Side-chain replacements in a nanobody modelled against an Aspergillus EthD domain-containing protein

The starting design is a 122-residue nanobody (VHH) that sits across helices and adjoining loops of an EthD domain-containing protein from Aspergillus. All structures and outcomes described here come from computation, and none has been measured. Residues are numbered sequentially along each chain, not by an antibody scheme.

Target sequence, possibly one domain of the protein: MPKDLTFNVHYTDEFSHNFYGDGKKLAGNMREIYHDQNIEFPDDFDSTMTVPPVHFMQVSASDDVDVEKLKAVHVPAGLDVEIHEWHM

Starting nanobody: QVQLVETGGGLVQAGGSLRLSCAASGNTSRIYITGWYRQAPGKQRELVAAITRGGNTGYADSVQGRFTISRDNAKNAVYLQMNSLTPEDTAVYFCNADLVGEIVSSDDARYWGQGTQVTVSS

The predicted pose of the binder on its target:
């Protein structure tokens, strides 16, 4: 059965936000970071209307993906990535 | 693993220009971000500029409009063109590389050069 994941992305500062971008730009950067992990990301990131916004993406991954290994993947400086697995 | 070597530092008068180079060797295909940091005596190291493998660039507010980061993929090199220098730009400048791929530990994915001194006289 596929795994349903949520990727929440936080920037450590305003420089990192401008550098990595949001939306499609952020999605492109996330593909680079996780390209070896057998995940297909959507083309875009959503964000909340909060201050600061929370940038998030819903991802369906194959059932052989190791979520704990995903959580250990190196994230470049300026990003903080939280991955949550959902079972519904 | 990756080795980084900075060159191009030196003494320059205020208003002048310098160009720093960061040459990378080793497993360079995994470099995702190359950045320039600087550290003045008694201060914390601060990010100056960064460039991604895809060509996205970013700059600290204090250097925006004066400094330009660029890369030459054929030479595995990243450059920092520094114009309109002021004495406040005086620091040791460090090149840094952030790697991606099969690396699972964040602390093992960052590499630093030894630094190059930039001194701007009034």
């Amino acid at each position: 059965m596929p795994k349903d994941l949520t990727f929440n992305v936080h920037y450590t500062d305003e420089f990192s936000h401008n550098f990595y971008g949001d939306g499609k730009k952020l999605a492109g950067n996330m593909r680079e970071i996780y390209h070896d992990q057998n995940i297909e990301f959507p083309d875009d990131f959503d964000s909340t209307m909060t201050v600061p916004p929370v940038h998030f993406m819903q991802v369906s991954a194959s059932d052989d993906v190791d979520v704990e290994k995903l959580k250990a993947v190196h994230v470049p400086a300026g990003l903080d990535v939280e991955i949550h697995e959902w079972h519904m | 693993q990756v080795q980084l070597v900075e060159t191009g530092g030196g003494l320059v008068q205020a208003g002048g220009s310098l160009r720093l180079s960061c040459a990378a060797s080793g497993n360079t295909s995994r470099i995702y971000i190359t950045g320039w940091y600087r550290q003045a005596p008694g201060k914390q190291r601060e990010l100056v500029a960064a460039i991604t493998r895809g060509g996205n660039t970013g700059y600290a507010d204090s250097v925006q409009g004066r400094f330009t980061i660029s890369r030459d993929n054929a030479k595995n090199a990243v450059y920092l063109q520094m114009n309109s220098l002021t004495p406040e730009d005086t620091a040791v400048y460090f090149c840094n590389a952030d790697l991606v791929g099969e690396i699972v530990s964040s602390d093992d994915a960052r590499y630093w050069g030894q630094g190059t001194q930039v001194t701007v006289s009034s």

From CDR1, Y32 hydrogen-bonds to target N29 and lies against target E32 and P76, while the binder's I33 rests on target F19, Y20 and P76. Framework L47 covers target F15. In CDR2, A50 and T52 meet target F19, and R53 forms a salt bridge with target E32. From CDR3, D98 lies against target P76 and hydrogen-bonds to the backbone of A77, and A109 contacts target H74. Each variant carries replacements in the nanobody and is compared with the current lead, initially this design.

E102L, in CDR3, leaves the ranking essentially unchanged. The glutamate only grazes target D36, and the leucine finds no lasting partner, so position 102 appears to contribute little in this pose. Elsewhere, binder R30 gains a salt bridge to target D36 and binder V100 settles against target P76, with no net benefit. The starting design remains the lead.

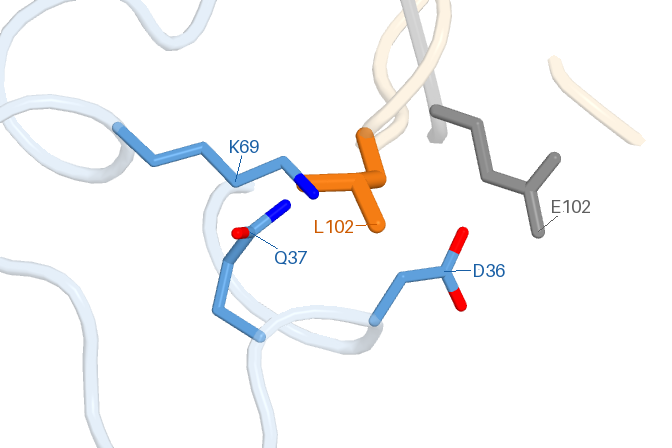
E102L near target D36, Q37 and K69, with the old side chain gray, the new one orange and target residues blue. Throughout, dashed lines are the polar contacts of just the one model drawn; the text goes by what most predictions agree on, which may be fewer bonds.

With G101Y, also in CDR3, computed binding stays about level. The glycine sits at the margin of target D36 and Q37. The tyrosine variant yields no reliable pose, so its contacts cannot explain the result, and it is not adopted.

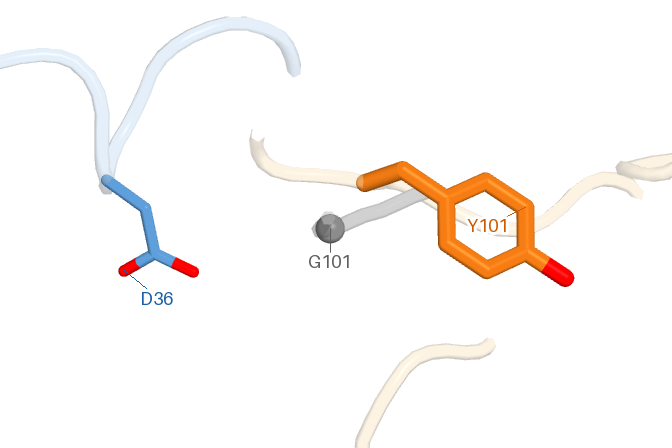
G101Y shown with target D36.

Y32F together with D98E ranks higher. Without its hydroxyl, binder residue 32 loses the hydrogen bond to target N29, but the ring now nestles among target Y20, N29, E32, I33 and P76. This partly nonpolar site plausibly suits a plain aromatic ring. Binder E98, one methylene longer than aspartate, keeps the contact with target P76 and the bond to the A77 backbone, while also lying against A77 and hydrogen-bonding to H74. Either replacement could account for the gain, and both enter the current lead.

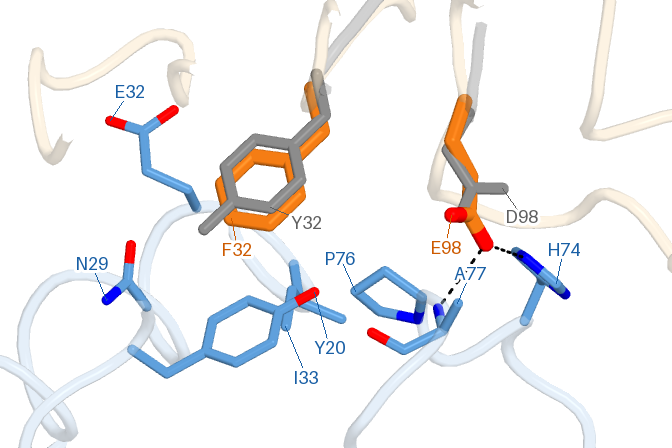
Y32F and D98E among target Y20, N29, E32, I33, H74, P76 and A77.

On this background, E102L raises computed binding. In the current lead, binder E102 lies against target K69 and forms a salt bridge with it, whereas the leucine merely brushes target A72 and V73. These contacts do not explain the gain, although a nonpolar side chain may be easier to accommodate beside alanine and valine. The same replacement was neutral earlier, so its value seems to depend on the surrounding interface. L102 is carried forward.

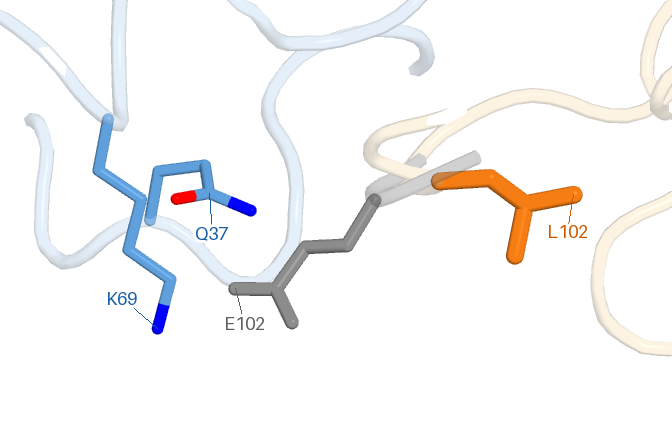
E102L beside target Q37 and K69.

The combination of R30Y, F32L and A50V ranks far lower. Binder R30 had a salt bridge to target D36, which the uncharged tyrosine scarcely reaches. Leucine at binder position 32 keeps target E32, I33 and P76 but loses Y20 and N29, suggesting that it fills the site less fully than a ring. Binder V50 adds target F15 to its contact with F19. The two CDR1 losses are plausible causes, though neither is isolated, and the lead stands.

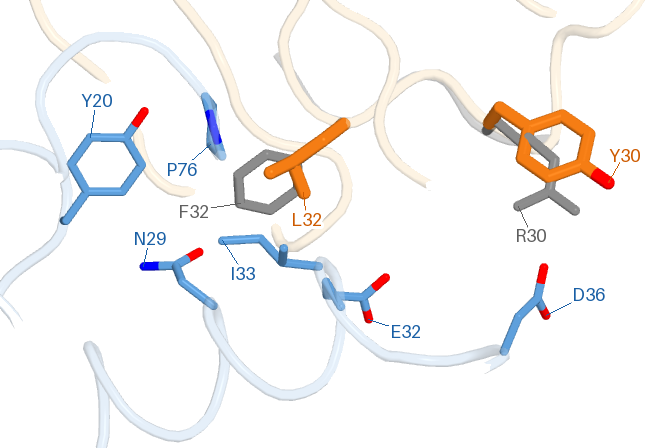
F32L and R30Y with target Y20, N29, E32, I33, D36 and P76.

I33T, Y59H and S105T together make no appreciable difference to the ranking. The smaller threonine at binder position 33 holds target F19 but lets go of Y20. Binder residue 59 only skims target F15 as either tyrosine or histidine, and binder T105 comes just within reach of target H74, where serine had no stable contact. These positions seem tolerant of modest changes, and none of the replacements is kept.

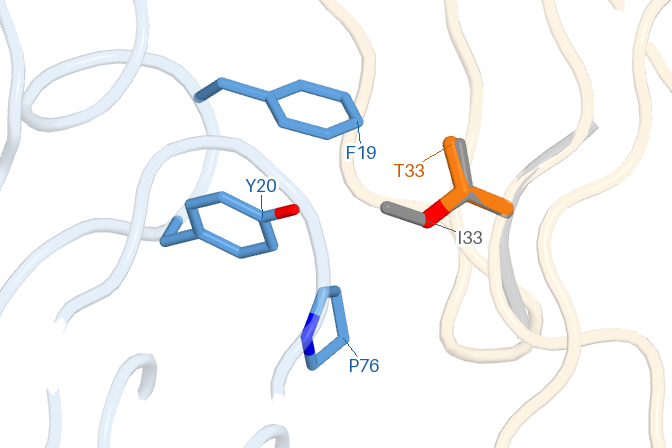
I33T beside target F19, Y20 and P76.

Computed binding falls sharply with R30Y and F32I. Binder Y30 gives up the salt bridge for glancing contact with target H35 and D36. Isoleucine at binder position 32, like leucine, retains target E32, I33 and P76 while missing Y20 and N29. New contact between binder R53 and target E32 does not compensate. Both variants with an aliphatic residue 32 also carry R30Y, so the two effects remain entangled. The lead is unchanged.

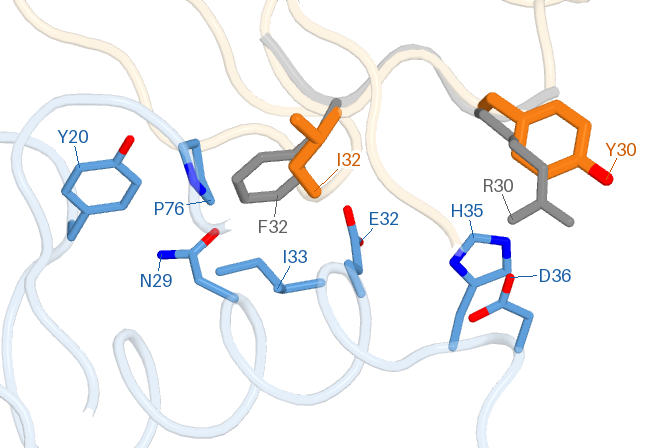
F32I and R30Y with target Y20, N29, E32, I33, H35, D36 and P76.

Pairing N56D with L99F lowers the ranking. Binder N56, in CDR2, hydrogen-bonds to the backbone of target F19, while the aspartate instead lies against target K25 and bonds to N29. Aspartate lacks the amide's hydrogen-bond donor, which may be why the backbone link goes. Binder residue 99 stays at the fringe of target H74 despite the larger ring, and binder I103 gains contact with that histidine. Neither replacement is retained.

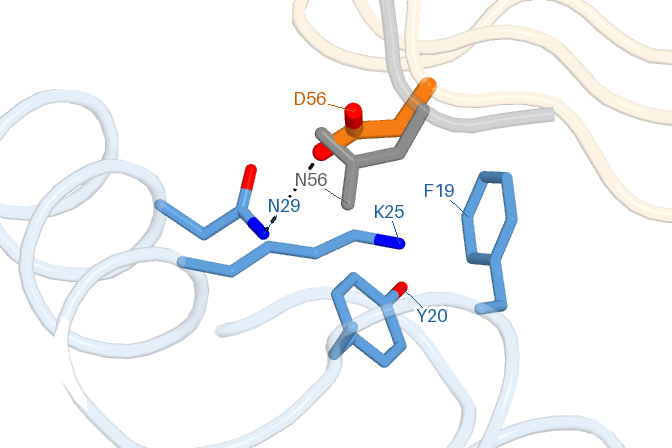
N56D near target F19, Y20, K25 and N29.

For R30G with E98D, computed binding goes down. Glycine at binder position 30 removes the salt bridge to target D36 and offers nothing in its place. Binder D98 preserves the hydrogen bonds to target H74 and the A77 backbone and still meets P76, but no longer lies against H74. The lost charge pair, the shorter reach or a more flexible CDR1 could each contribute. The lead keeps R30 and E98.

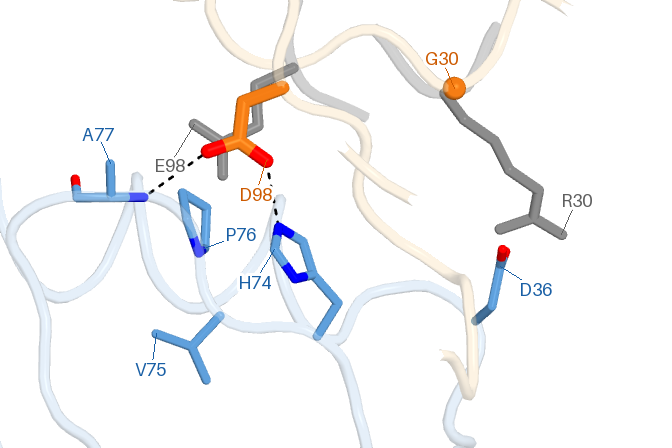
E98D and R30G with target D36, H74, V75, P76 and A77.

S105A ranks about level with the current lead. Neither serine nor alanine at this CDR3 position makes sustained contact with the target, so the hydroxyl appears dispensable. The serine stays.

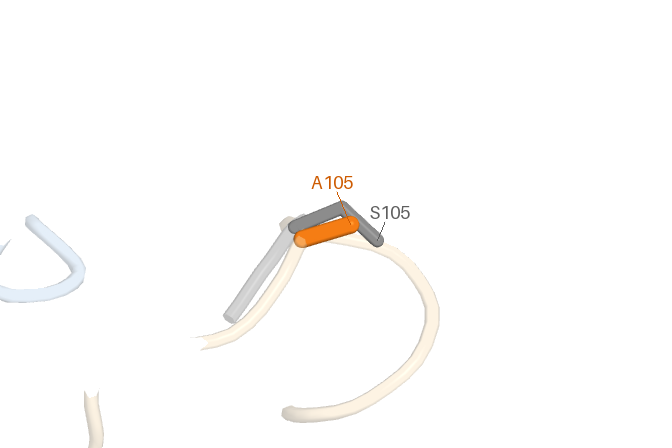
S105A, with no target residue close enough to be drawn.

Combining I33V with A50P moves the ranking higher. Binder V33 keeps target F19 and releases Y20, while binder P50 spans both target F15 and F19, where alanine reached only F19. Proline's compact nonpolar ring is a reasonable match for these aromatic side chains and may also stiffen the start of CDR2. Valine made the same contacts at position 50 in a much poorer variant, but other changes accompanied it there. The credit cannot be divided, and both replacements join the lead.

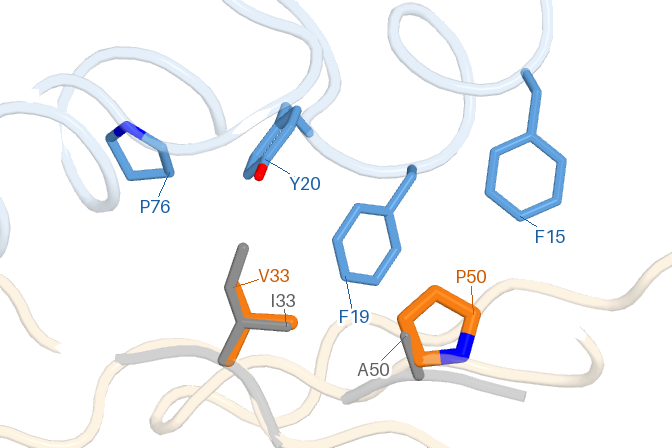
I33V and A50P against target F15, F19, Y20 and P76.

Reverting two positions with F32Y and E98D sends computed binding far down. Binder Y32 regains its hydrogen bond to target N29 but loses Y20, which binder V33 picks up. Binder D98 makes the same contacts as the glutamate, with target H74, P76 and A77. The visible difference thus points to position 32, where the hydroxyl may hold the ring in a less snug position, although the aspartate cannot be excluded. The lead retains F32 and E98.

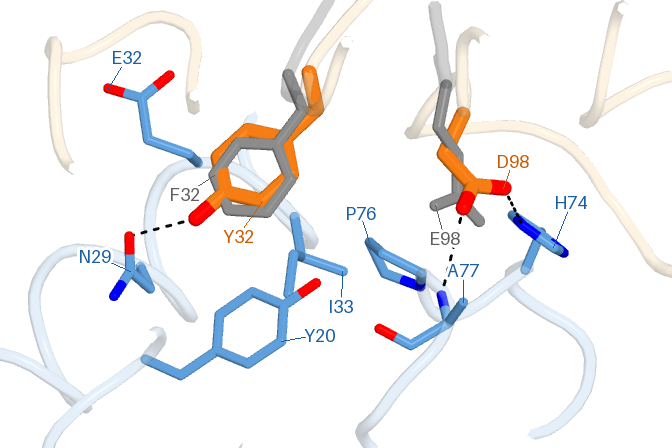
F32Y and E98D among target Y20, N29, E32, I33, H74, P76 and A77.

The CDR3 variant carrying I103R, V104I and A109W ranks higher. Binder residue 103 loses its contact with target A72, and residue 104 its faint one with H74. Binder W109 lies on target H74 as alanine did, but offers the histidine a broad aromatic face. Nearby, binder V100 gains target V75, binder L102 gains target K69, and binder G101 forms a backbone-to-backbone hydrogen bond with target H74. The gain may therefore reflect a better-seated loop. It comes despite the loss of binder R30's salt bridge to target D36 and binder E98's bond to target H74. All three replacements are carried forward.

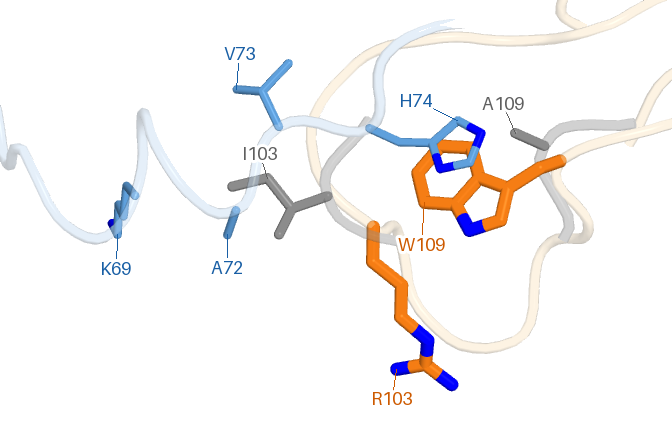
I103R and A109W with target K69, A72, V73 and H74.

G58P, in CDR2, causes a large drop in computed binding. The glycine lies just at the edge of target F15 and F19, and the proline variant has no dependable pose from which to read contacts. Proline restricts the backbone and removes its amide hydrogen, which might distort this strand. The lead keeps its glycine.

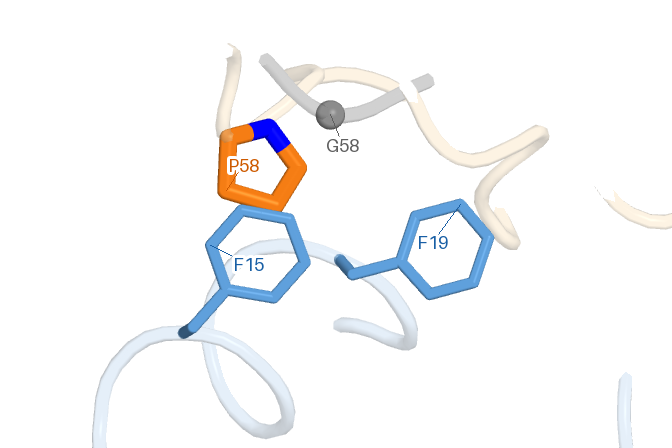
G58P near target F15 and F19, with the variant laid onto the earlier design's pose.

With F32I, T57V and W109H, the design ranks far lower. Isoleucine at binder position 32 keeps only target E32 and I33, losing Y20, N29 and P76. Binder residue 57 remains marginal to target F19, and binder H109 still meets target H74. Binder N56 loses its bond to target N29, and binder V100 leaves target V75 and P76. New links from binder V33, E98 and R103 to target P76, H74 and the K71 backbone, respectively, do not offset this. R30 is intact here, which strengthens the inference that losing the ring at 32 is costly. The variant is set aside.

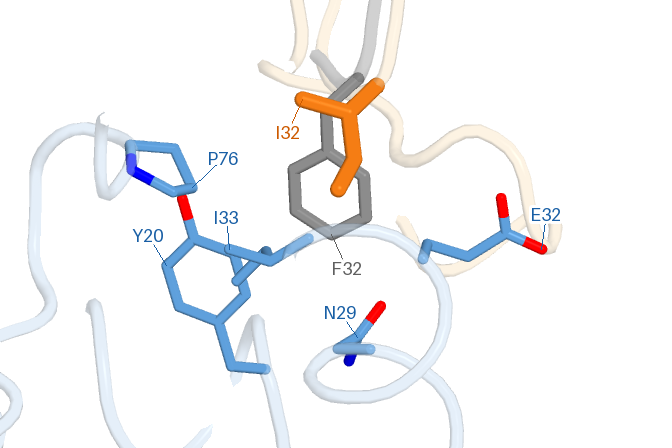
F32I among target Y20, N29, E32, I33 and P76.

N56T alongside Y59L brings computed binding down. Binder T56 stays against target F19 but lacks the asparagine's hydrogen bond to N29, perhaps because it is shorter. Binder residue 59 remains peripheral to target F15. Binder V33 and T52 also lose target F19 and Y20, respectively, while binder R53 gains a hydrogen bond to target H35. A looser fit over the aromatic patch may explain the decline, and the lead is retained.

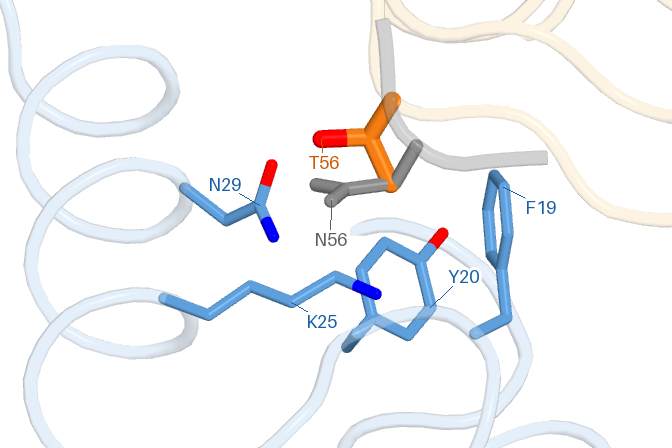
N56T near target F19, Y20, K25 and N29.

The best design overall carries Y32F, I33V, A50P, D98E, E102L, I103R, V104I and A109W. It ranks far higher than the starting design, and its predicted interface is moderately confident.

Final nanobody: QVQLVETGGGLVQAGGSLRLSCAASGNTSRIFVTGWYRQAPGKQRELVAPITRGGNTGYADSVQGRFTISRDNAKNAVYLQMNSLTPEDTAVYFCNAELVGLRISSDDWRYWGQGTQVTVSS

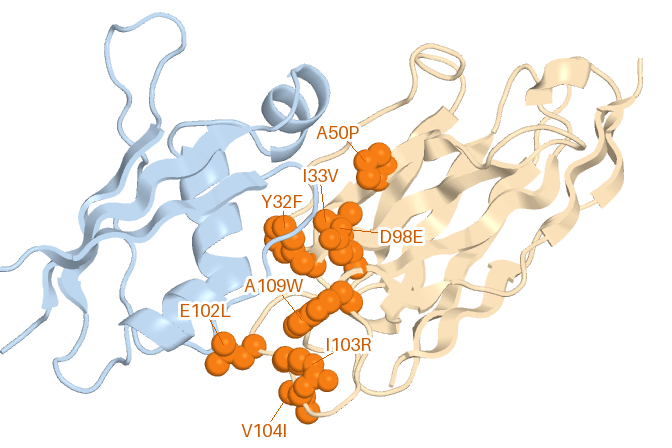
The whole final complex, with the target pale blue, the binder pale orange and side chains that differ from the start as orange spheres.

The predictions favor phenylalanine at binder position 32, set among target Y20, N29, E32, I33 and P76. Every variant that replaces it with leucine, isoleucine or tyrosine ranks far lower, though always in company with other changes. Over the helical patch of target F15, F19 and Y20, they favor compact, largely nonpolar side chains, supplied by binder V33, L47, P50 and T52. At its edge, binder N56 lies on target F19 and bonds to N29, and variants with aspartate or threonine there rank lower.

Along the target segment from K69 to A77, the predictions favor a close-fitting CDR3. Binder E98 reaches the A77 backbone, V100 covers target I33, V75 and P76, G101 pairs with the H74 backbone, L102 rests on target K69, A72 and V73, and W109 lies against target H74. Binder positions 59 and 105 appear to offer little, while proline at 58 and aspartate at 98 are best avoided. Variants replacing binder R30 rank lower, yet its salt bridge is absent from the best design, so well-fitted nonpolar surfaces and backbone hydrogen bonds seem to matter more here than charge pairs.